Look first at the tyrosine. It is the only one at this site, and it sits on a helix, with a strand and several loops nearby. Our target is YukD, a protein of the WXG100 secretion system (Wss) from Lachnospiraceae, or possibly one domain of it.

Here is the target: MNDKIIMIFHRADTNETFDIEVPTDITANELIYGLNKGLGLGINMDNPADAYLRSINPIALLRGDDLIEDFHLHGGTTIIFDRPKGI

And here is the starting binder, an antibody Fv: VH: EVQLQESGTELVKPGASVKISCKASGYTDSSDNSHWVKQRPEQGLEWIGYILPLIHLIKYNEKFKVKATLTADQSSSTAYMQLNSLTSEDSAVYFCKRPVDDEGSYDYWGQGTTLTVSS VL: DIELTQSPSSLSASLGGKVTITCKASQDARNRIGWYQHKPGKGPRLLIHYASSLAPGIPSRFRGSGSGRDYSFSISNLEGGDIATYYCLQRYNSATFGGGTKLEIK

Modelled complex:
């Protein structure tokens, strides 16, 4: 069963917004890795303190190896990248 | 090592459509994305768009939003670009490419697909 | 999207010499700048990534520098094999190529 949630990804550093279809059976880390690689966000995946995204509606911290389905997200949730990579 | 194999050279009539493929072999990742680039001698390189199939994230250069449609088949590790309503301005070499990481420290390029639109 | 203005559009230089190419971004590109070499009949080859880091297997006579909106690329000790067109690319906001610089060696 490959259920997907249609959500919004907002990239605050560039003010870009994307509609995305997120499989519920991937981990938060897999989602973060995919966005990081695809968009060049500059997230250091080897540093757990940096390897996260947050959501709105509901407010949640997406990180780690829990499945997306475990975060209680729903259609129309916004996932946010809101920090530039520190230098 | 990843190698990207594009479909072969195309000779097409104005007004037709063409679908170019880009098949990856070697190590692949469900988070792999594909970029498409147009090359003409006097115009240089132009980015067309990219697709991240895992989450259906597609971004187009605004110039190509109507001209190009990007799709992918994750099970065959193949990306596709369809070009519609072809004119002589679409005659070019088209490359697919895949970045290796988020920093762009390395990327893989297809060999290029030469498209010639002739009247 | 971020626009890149690449200068000059063409260069002529001598073997063993040095050339410098610039790339100015319309807004802060956050060092997400790559430099590519493109020869006819081949795919582009990445030389420099993240503004100043050498790509794997690229000799140190290729150099990139800059930050913010202003980026530079240089080739020292020019060889005949360096005849090509060179492009900057930004990846911070989608992707955008510079206009290219055609290098000829006399």
């Amino acid at each position: 069963m490959n259920d997907k949630i249609i959500m919004i990804f907002h990239r605050a550093d560039t003010n870009e917004t994307f509609d995305i279809e997120v499989p519920t059976d991937i981990t938060a880390n897999e989602l973060i890795y995919g966005l990081n690689k695809g968009l060049g966000l500059g997230i250091n995946m080897d540093n757990p303190a940096d390897a996260y995204l947050r959501s709105i509606n509901p407010i949640a911290l997406l990180r780690g190896d829990d499945l997306i389905e475990d975060f209680h997200l729903h259609g129309g949730t916004t996932i946010i990248f809101d920090r530039p990579k520190g230098i | 090592e990843v190698q990207l194999q594009e479909s072969g050279t195309e000779l097409v009539k104005p007004g037709a459509s063409v679908k170019i493929s880009c098949k990856a072999s070697g190590y692949t990742d469900s988070s792999d994305n594909s970029h498409w680039v147009k090359q003409r001698p006097e115009q240089g390189l132009e980015w067309i768009g990219y697709i991240l199939p895992l989450i259906h994230l597609i971004k187009y250069n605004e110039k190509f939003k109507v001209k190009a449609t990007l799709t992918a088949d994750q099970s065959s590790s193949t990306a596709y670009m369809q070009l519609n309503s072809l004119t002589s301005e679409d005659s070019a070499v088209y490359f697919c490419k895949r970045p290796v990481d988020d920093e762009g420290s390395y990327d893989y390029w297809g060999q290029g697909t030469t498209l010639t639109v002739s009247s | 999207d971020i626009e890149l203005t690449q200068s000059p559009s063409s260069l002529s230089a001598s073997l063993g010499g040095k050339v410098t190419i610039t790339c100015k971004a319309s807004q802060d590109a956050r060092n997400r700048i790559g430099w590519y070499q493109h020869k006819p009949g081949k795919g582009p080859r990445l030389l420099i990534h993240y503004a100043s880091s050498l790509a794997p297997g690229i000799p140190s006579r290729f150099r990139g520098s800059g930050s913010g909106r202003d980026y530079s690329f240089s080739i020292s000790n020019l060889e005949g094999g360096d005849i090509a067109t060179y492009y900057c690319l930004q990846r911070y906001n989608s992707a955008t190529f510079g206009g290219g610089t055609k290098l000829e060696i006399k």

Every structure and outcome here comes from computation, and no binding has been tested at the bench. Numbering runs sequentially along each chain and follows no antibody scheme. I call binder residues heavy or light, so any other numbered residue is the target's.

Our tyrosine is Tyr33. Heavy CDR1 meets it and nearby Lys37, heavy CDR2 lies across the strand and helix from Phe18 to Leu39, and the light chain reaches the loops around Asp13 and Gly40. Each mutant is compared with the template, the best design so far.

## Light Arg91 to Tyr

We begin in light CDR3, changing Arg91 to Tyr, and the mutant is a far poorer predicted binder. The arginine only grazes Lys37, Leu39 and Gly40, yet with tyrosine no reliable pose emerges. Such faint contacts don't explain the drop, though the arginine may help shape the binder's own loops. We keep the starting design as the template.

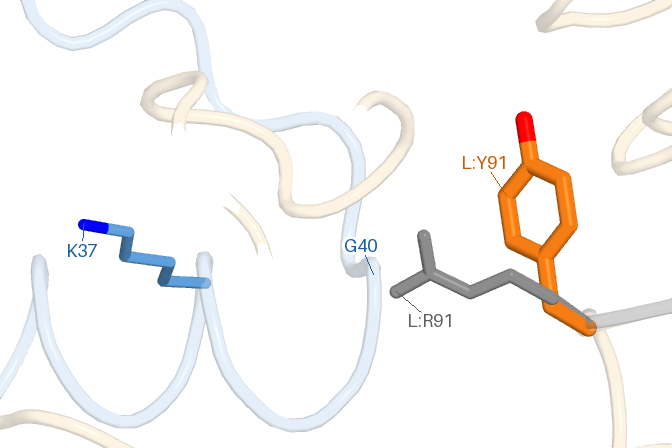
Light Arg91 to Tyr beside Lys37 and Gly40, with the old side chain gray, the new one orange and target residues blue. The close-ups each come from a single predicted structure, whose polar contacts are dashed; the discussion ignores those that don't recur across predictions.

## Heavy Asp29 to Phe

Changing heavy Asp29 to Phe, in CDR1, gives a poorer predicted binder. The aspartate hydrogen-bonds to Tyr33. Phenylalanine has no polar group to do that and finds no lasting contact of its own. Across the interface, light Tyr92 also loses its hydrogen bond to Asp13. The template stands.

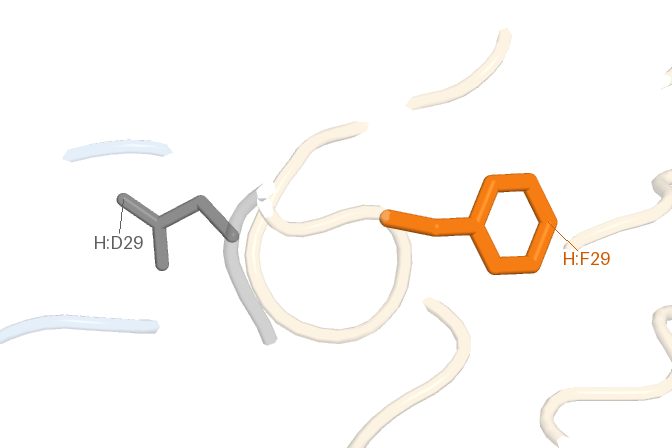
Heavy Asp29 to Phe, with the old binder laid onto the new pose and no target residue near enough to draw.

## Heavy Asp32 to Asn

With heavy Asp32 to Asn, in the same loop, we get a poorer predicted binder. Asparagine keeps the shape but drops the charge, and the salt bridge to Lys37 goes. Heavy Asp29 and heavy Pro99 now rest against that lysine, but heavy Asp29 and heavy Ser31 let go of Tyr33, and light Tyr92 loses its bond to Asp13. The charge seems to help position the loop, and we keep it.

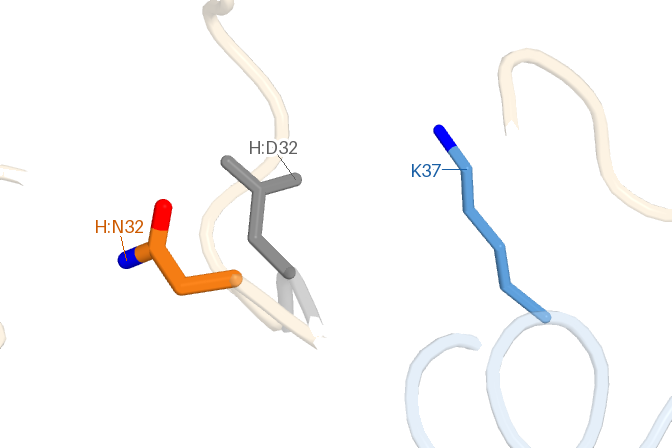
Heavy Asp32 to Asn, shown with Lys37.

## Heavy Val100 to Ile

Heavy Val100 to Ile, in CDR3, leaves predicted binding about where it was. Both side chains merely brush Lys37, so the extra carbon apparently has little to do. Heavy Pro99 settles against Lys37 and light Arg32 against Gly40, to no clear benefit. Valine stays.

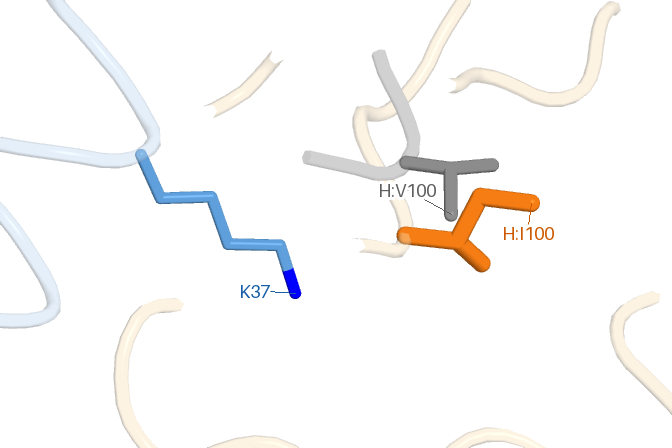
Heavy Val100 to Ile, next to Lys37.

## Light Tyr92 to Arg

Now take light Tyr92 to Arg, in CDR3: a much poorer predicted binder. The tyrosine hydrogen-bonds to Asp13, lies against Thr14 and uses its backbone to bond to Arg11. With arginine, the binder cannot be placed with confidence. You might expect it to pair with Asp13, but it removes a flat ring and brings positive charge near Arg11, and either could be the trouble. We discard it.

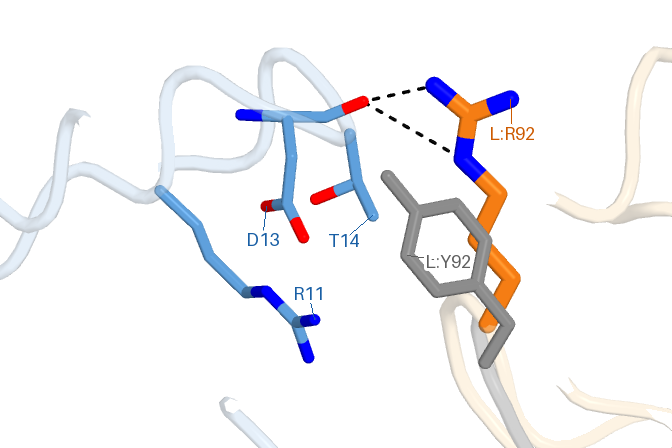
Light Tyr92 to Arg, with Arg11, Asp13 and Thr14.

## Heavy Leu52 to Thr

In heavy CDR2, Leu52 to Thr makes a far poorer predicted binder. Leucine just skims Gly34, and threonine skims Gly34 and Gly38, so the contacts leave this unexplained. Perhaps the larger, nonpolar side chain supports the loop around it. The template keeps leucine.

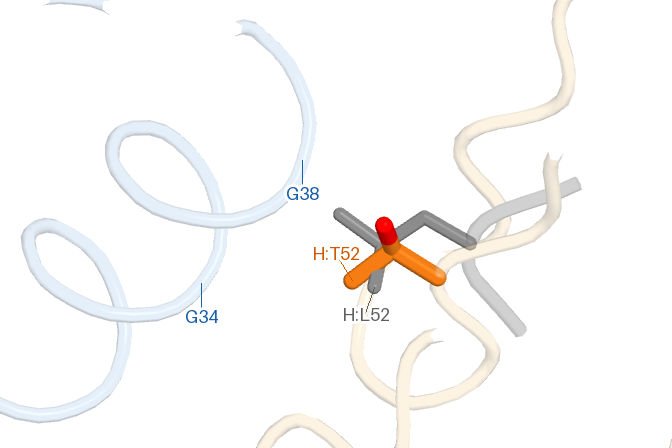
Heavy Leu52 to Thr, near Gly34 and Gly38.

## Heavy Asp29 to Trp

Back in CDR1, heavy Asp29 to Trp is a poorer predicted binder. Like phenylalanine, tryptophan gives up the hydrogen bond to Tyr33 and holds on to nothing. Heavy Asp102 bonds to Tyr33 instead, while heavy Leu52 gains Leu35 and heavy Pro99 gains Lys37, but these don't make up the difference. The position appears to suit a small polar group more than a ring, so aspartate remains.

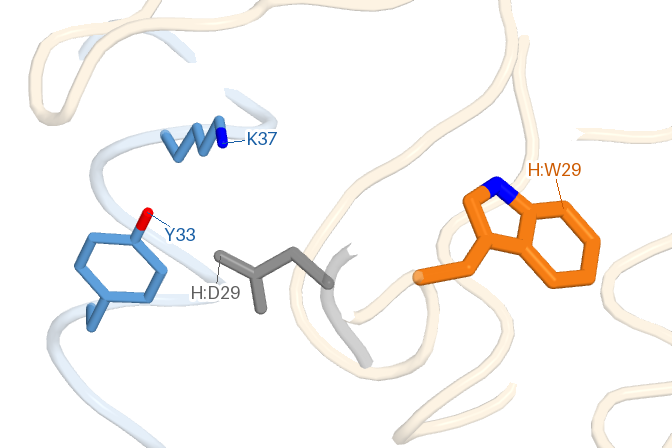
Heavy Asp29 to Trp, with Tyr33 and Lys37.

## Light Arg32 to Gly

A far poorer predicted binder comes from light Arg32 to Gly, in CDR1. The arginine reaches out to hydrogen-bond with the backbone of Gly40. Glycine has no side chain to span that gap, and light Tyr92 loses its bond to Asp13 as well. The arginine probably helps hold the light chain in place, and we retain it.

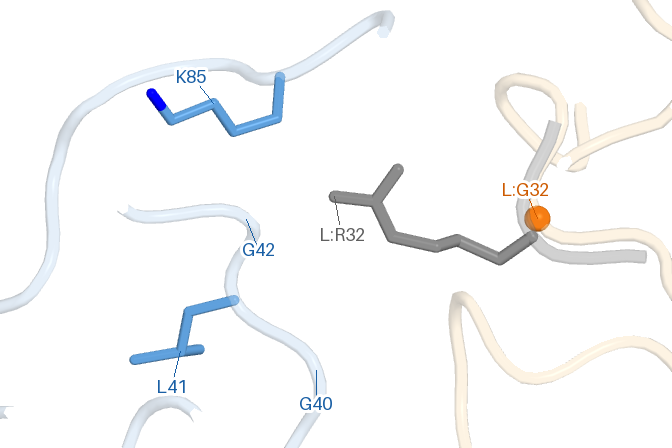
Light Arg32 to Gly, with Gly40, Leu41, Gly42 and Lys85.

## Heavy Ile55 to Asp

When heavy Ile55 becomes Asp, in CDR2, the mutant is a much poorer predicted binder. Isoleucine nestles among Ile20, Glu21, Val22 and Leu35, and its backbone hydrogen-bonds to the backbone of Glu21. Aspartate yields no trustworthy pose. Burying a charge among greasy side chains, beside an acidic residue, is the likely cost. The template is unchanged.

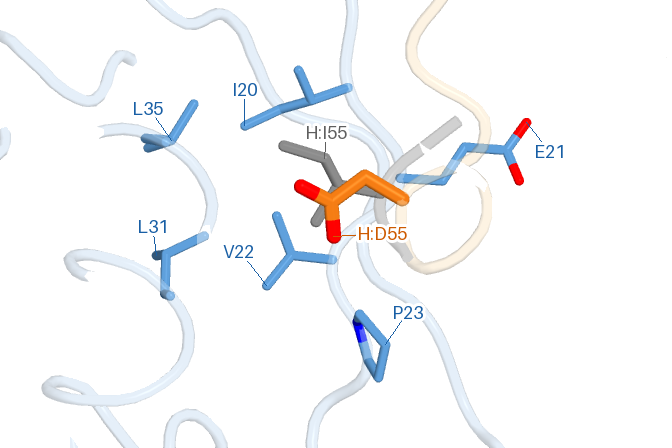
Heavy Ile55 to Asp, laid onto the template's pose, with Ile20, Glu21, Val22, Pro23, Leu31 and Leu35.

## Heavy Asp32 to Ser

Heavy Asp32 to Ser gives us a far poorer predicted binder. Serine cannot form the salt bridge to Lys37, and the complex has no dependable pose. Both neutral replacements fall short, which points to the charge, and serine may fare worse because it also gives up aspartate's shape. We stay with aspartate.

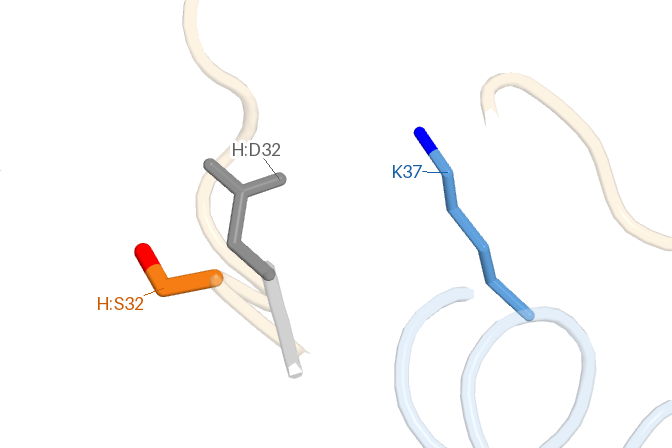
Heavy Asp32 to Ser, shown with Lys37.

## Heavy Tyr50 to Trp

What about heavy Tyr50 to Trp, in CDR2? It is a much poorer predicted binder. Tyrosine rests on Leu39, whereas tryptophan leaves the pose uncertain. The double ring may be too bulky for the space, though without a pose we can't check. Tyrosine stays.

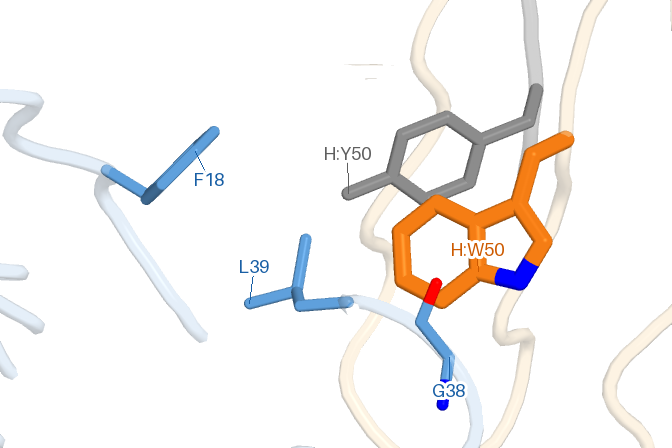
Heavy Tyr50 to Trp, with Phe18, Gly38 and Leu39.

## Heavy Ser31 to Leu

Swapping heavy Ser31 for Leu, in CDR1, produces a poorer predicted binder. Serine sits against Tyr33, while leucine lies on Glu30 and Gly34 instead. Heavy Leu54 picks up Pro23 and light Tyr50 picks up Lys85, so added contacts are no guarantee. A small residue may simply fit this helix more snugly, and the template keeps serine.

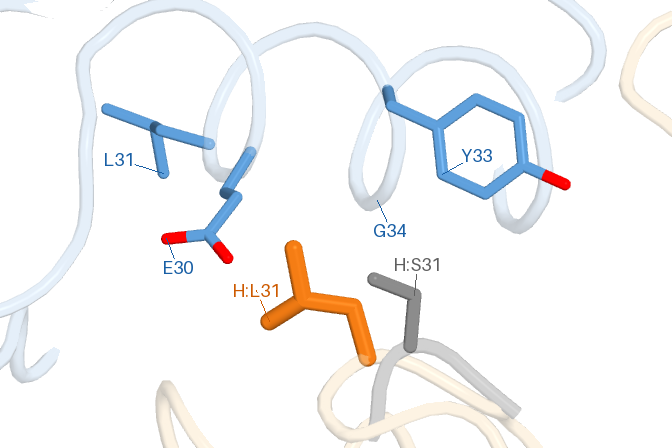
Heavy Ser31 to Leu, with Glu30, Leu31, Tyr33 and Gly34.

## Heavy Ile55 to Phe

Changing heavy Ile55 to Phe gives a better predicted binder. The backbone bond to Glu21 survives, as do contacts with Ile20, Val22 and Leu35, and the ring reaches on to Pro23, Ile26, Leu31 and Gly34. Elsewhere, heavy Ser31 gains Gly34, heavy Asn33 gains Gly38 and light Asn93 gains Thr14. Set this beside the aspartate, and it suggests a hydrophobic pocket that isoleucine only partly fills. This mutant becomes the template.

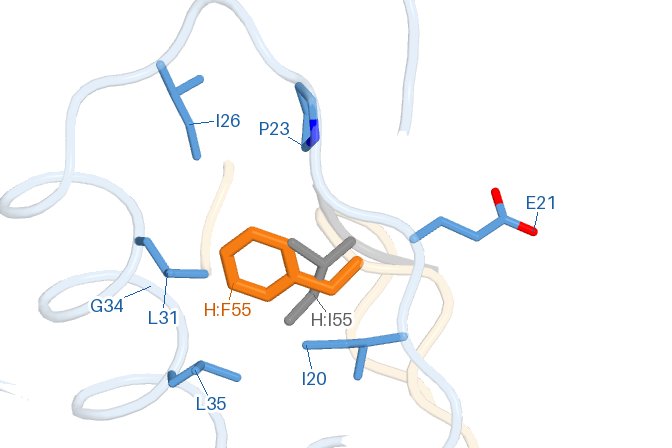
Heavy Ile55 to Phe, among Ile20, Glu21, Pro23, Ile26, Leu31, Gly34 and Leu35.

## Heavy Leu54 to Phe

Next door, heavy Leu54 to Phe is a better predicted binder than the new template. In that template the leucine hardly reaches Glu21 and Pro23. The ring lies on Pro23 and Ile26, taking over Pro23 from heavy Phe55, and covering this nonpolar surface plausibly explains the gain. Heavy Leu52 also meets Leu39, and light Tyr92 bonds to the backbone of Asp13.

Notice that heavy Asp29 and heavy Asp32 both lose salt bridges to Lys37, so those pairings are evidently not essential here. We carry both phenylalanines forward.

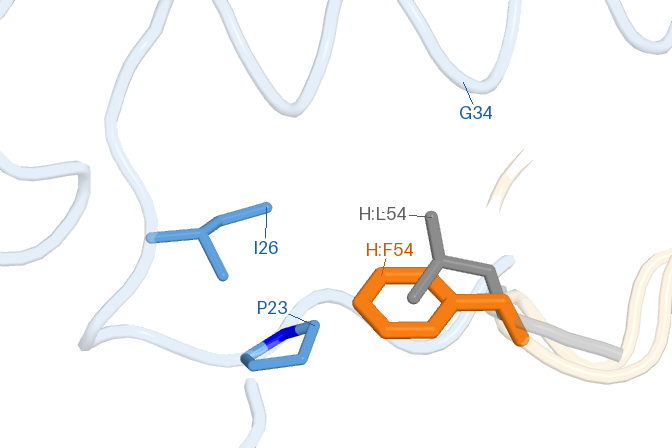
Heavy Leu54 to Phe, with Pro23, Ile26 and Gly34.

## Light Tyr92 to Phe

With light Tyr92 to Phe, the mutant is neither a better nor a poorer predicted binder to any clear degree. The hydrogen bond to the backbone of Asp13 goes, but the ring lies against Asp13 and Thr14, and heavy Lys59 settles onto Glu16. Given what arginine did in the earlier template, the ring seems to matter more than the hydroxyl. We keep tyrosine.

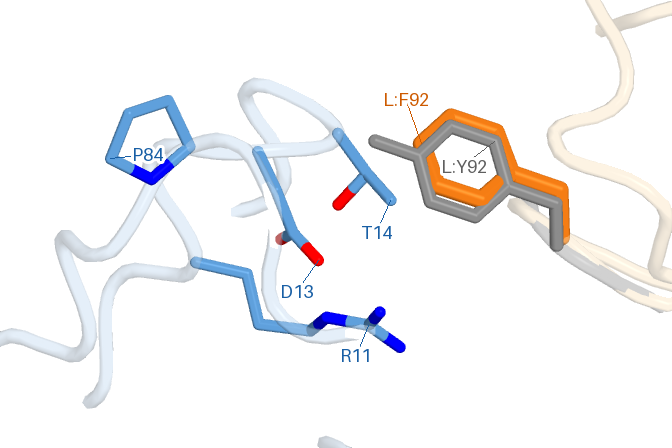
Light Tyr92 to Phe, with Arg11, Asp13, Thr14 and Pro84.

## Heavy Ser31 to Leu, with the phenylalanines

On this template, heavy Ser31 to Leu is again a poorer predicted binder. Serine touches Tyr33, Gly34 and Lys37, and leucine keeps only the tyrosine and glycine. Heavy Asp29 and heavy Asp32 regain their salt bridges to Lys37, but heavy Asp29 leaves Tyr33 and heavy Leu52 leaves Leu39. The larger side chain probably nudges the loop off its seat, so serine stays.

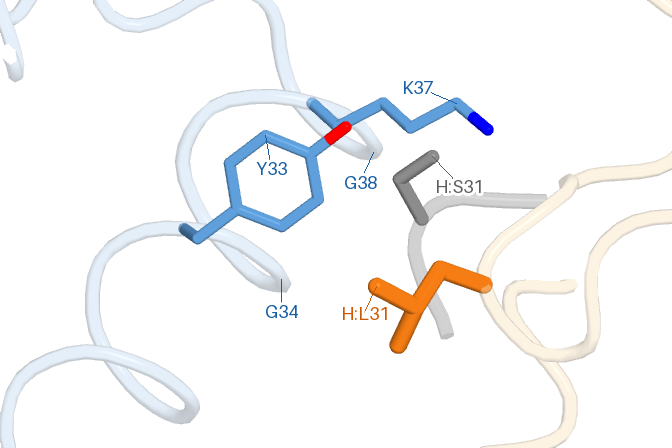
Heavy Ser31 to Leu, with Tyr33, Gly34, Lys37 and Gly38.

## What this target wants

The best design overall carries heavy Ile55 to Phe and heavy Leu54 to Phe. It is a far better predicted binder than the start, with a confidently modelled interface.

Its sequence is: VH: EVQLQESGTELVKPGASVKISCKASGYTDSSDNSHWVKQRPEQGLEWIGYILPFFHLIKYNEKFKVKATLTADQSSSTAYMQLNSLTSEDSAVYFCKRPVDDEGSYDYWGQGTTLTVSS VL: DIELTQSPSSLSASLGGKVTITCKASQDARNRIGWYQHKPGKGPRLLIHYASSLAPGIPSRFRGSGSGRDYSFSISNLEGGDIATYYCLQRYNSATFGGGTKLEIK

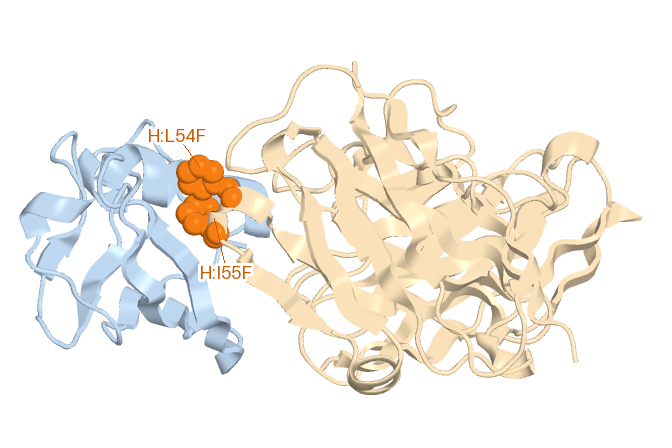
The final complex, with the target pale blue, the binder pale orange and the side chains that differ from the start as orange spheres.

Above all, the predictions favor hydrophobic bulk at two spots in heavy CDR2. Phenylalanine at heavy 55 sits among Ile20, Leu31, Gly34 and Leu35 while its backbone pairs with Glu21, and phenylalanine at heavy 54 covers Pro23 and Ile26. Heavy Tyr50 and heavy Leu52 are best kept against Leu39. Heavy Leu57 on Phe18, and the salt bridges from heavy Lys59 to Glu16 and heavy Glu103 to Lys85, also contribute contacts but remain untested.

Around Tyr33 and Lys37, the predictions favor small polar side chains: aspartate at heavy 29, serine at heavy 31 and, at least in the starting design, aspartate at heavy 32. On the light chain they favor arginine at 32 to reach Gly40, arginine at 91 for reasons the contacts don't show, and an aromatic ring at 92 against Asp13 and Thr14.

They disfavor a negative charge in the heavy 55 pocket, arginine at light 92, tryptophan at heavy 50, threonine at heavy 52 and bulk at heavy 29 or 31. In these models, a larger side chain pays where nonpolar target surface is still waiting to be covered.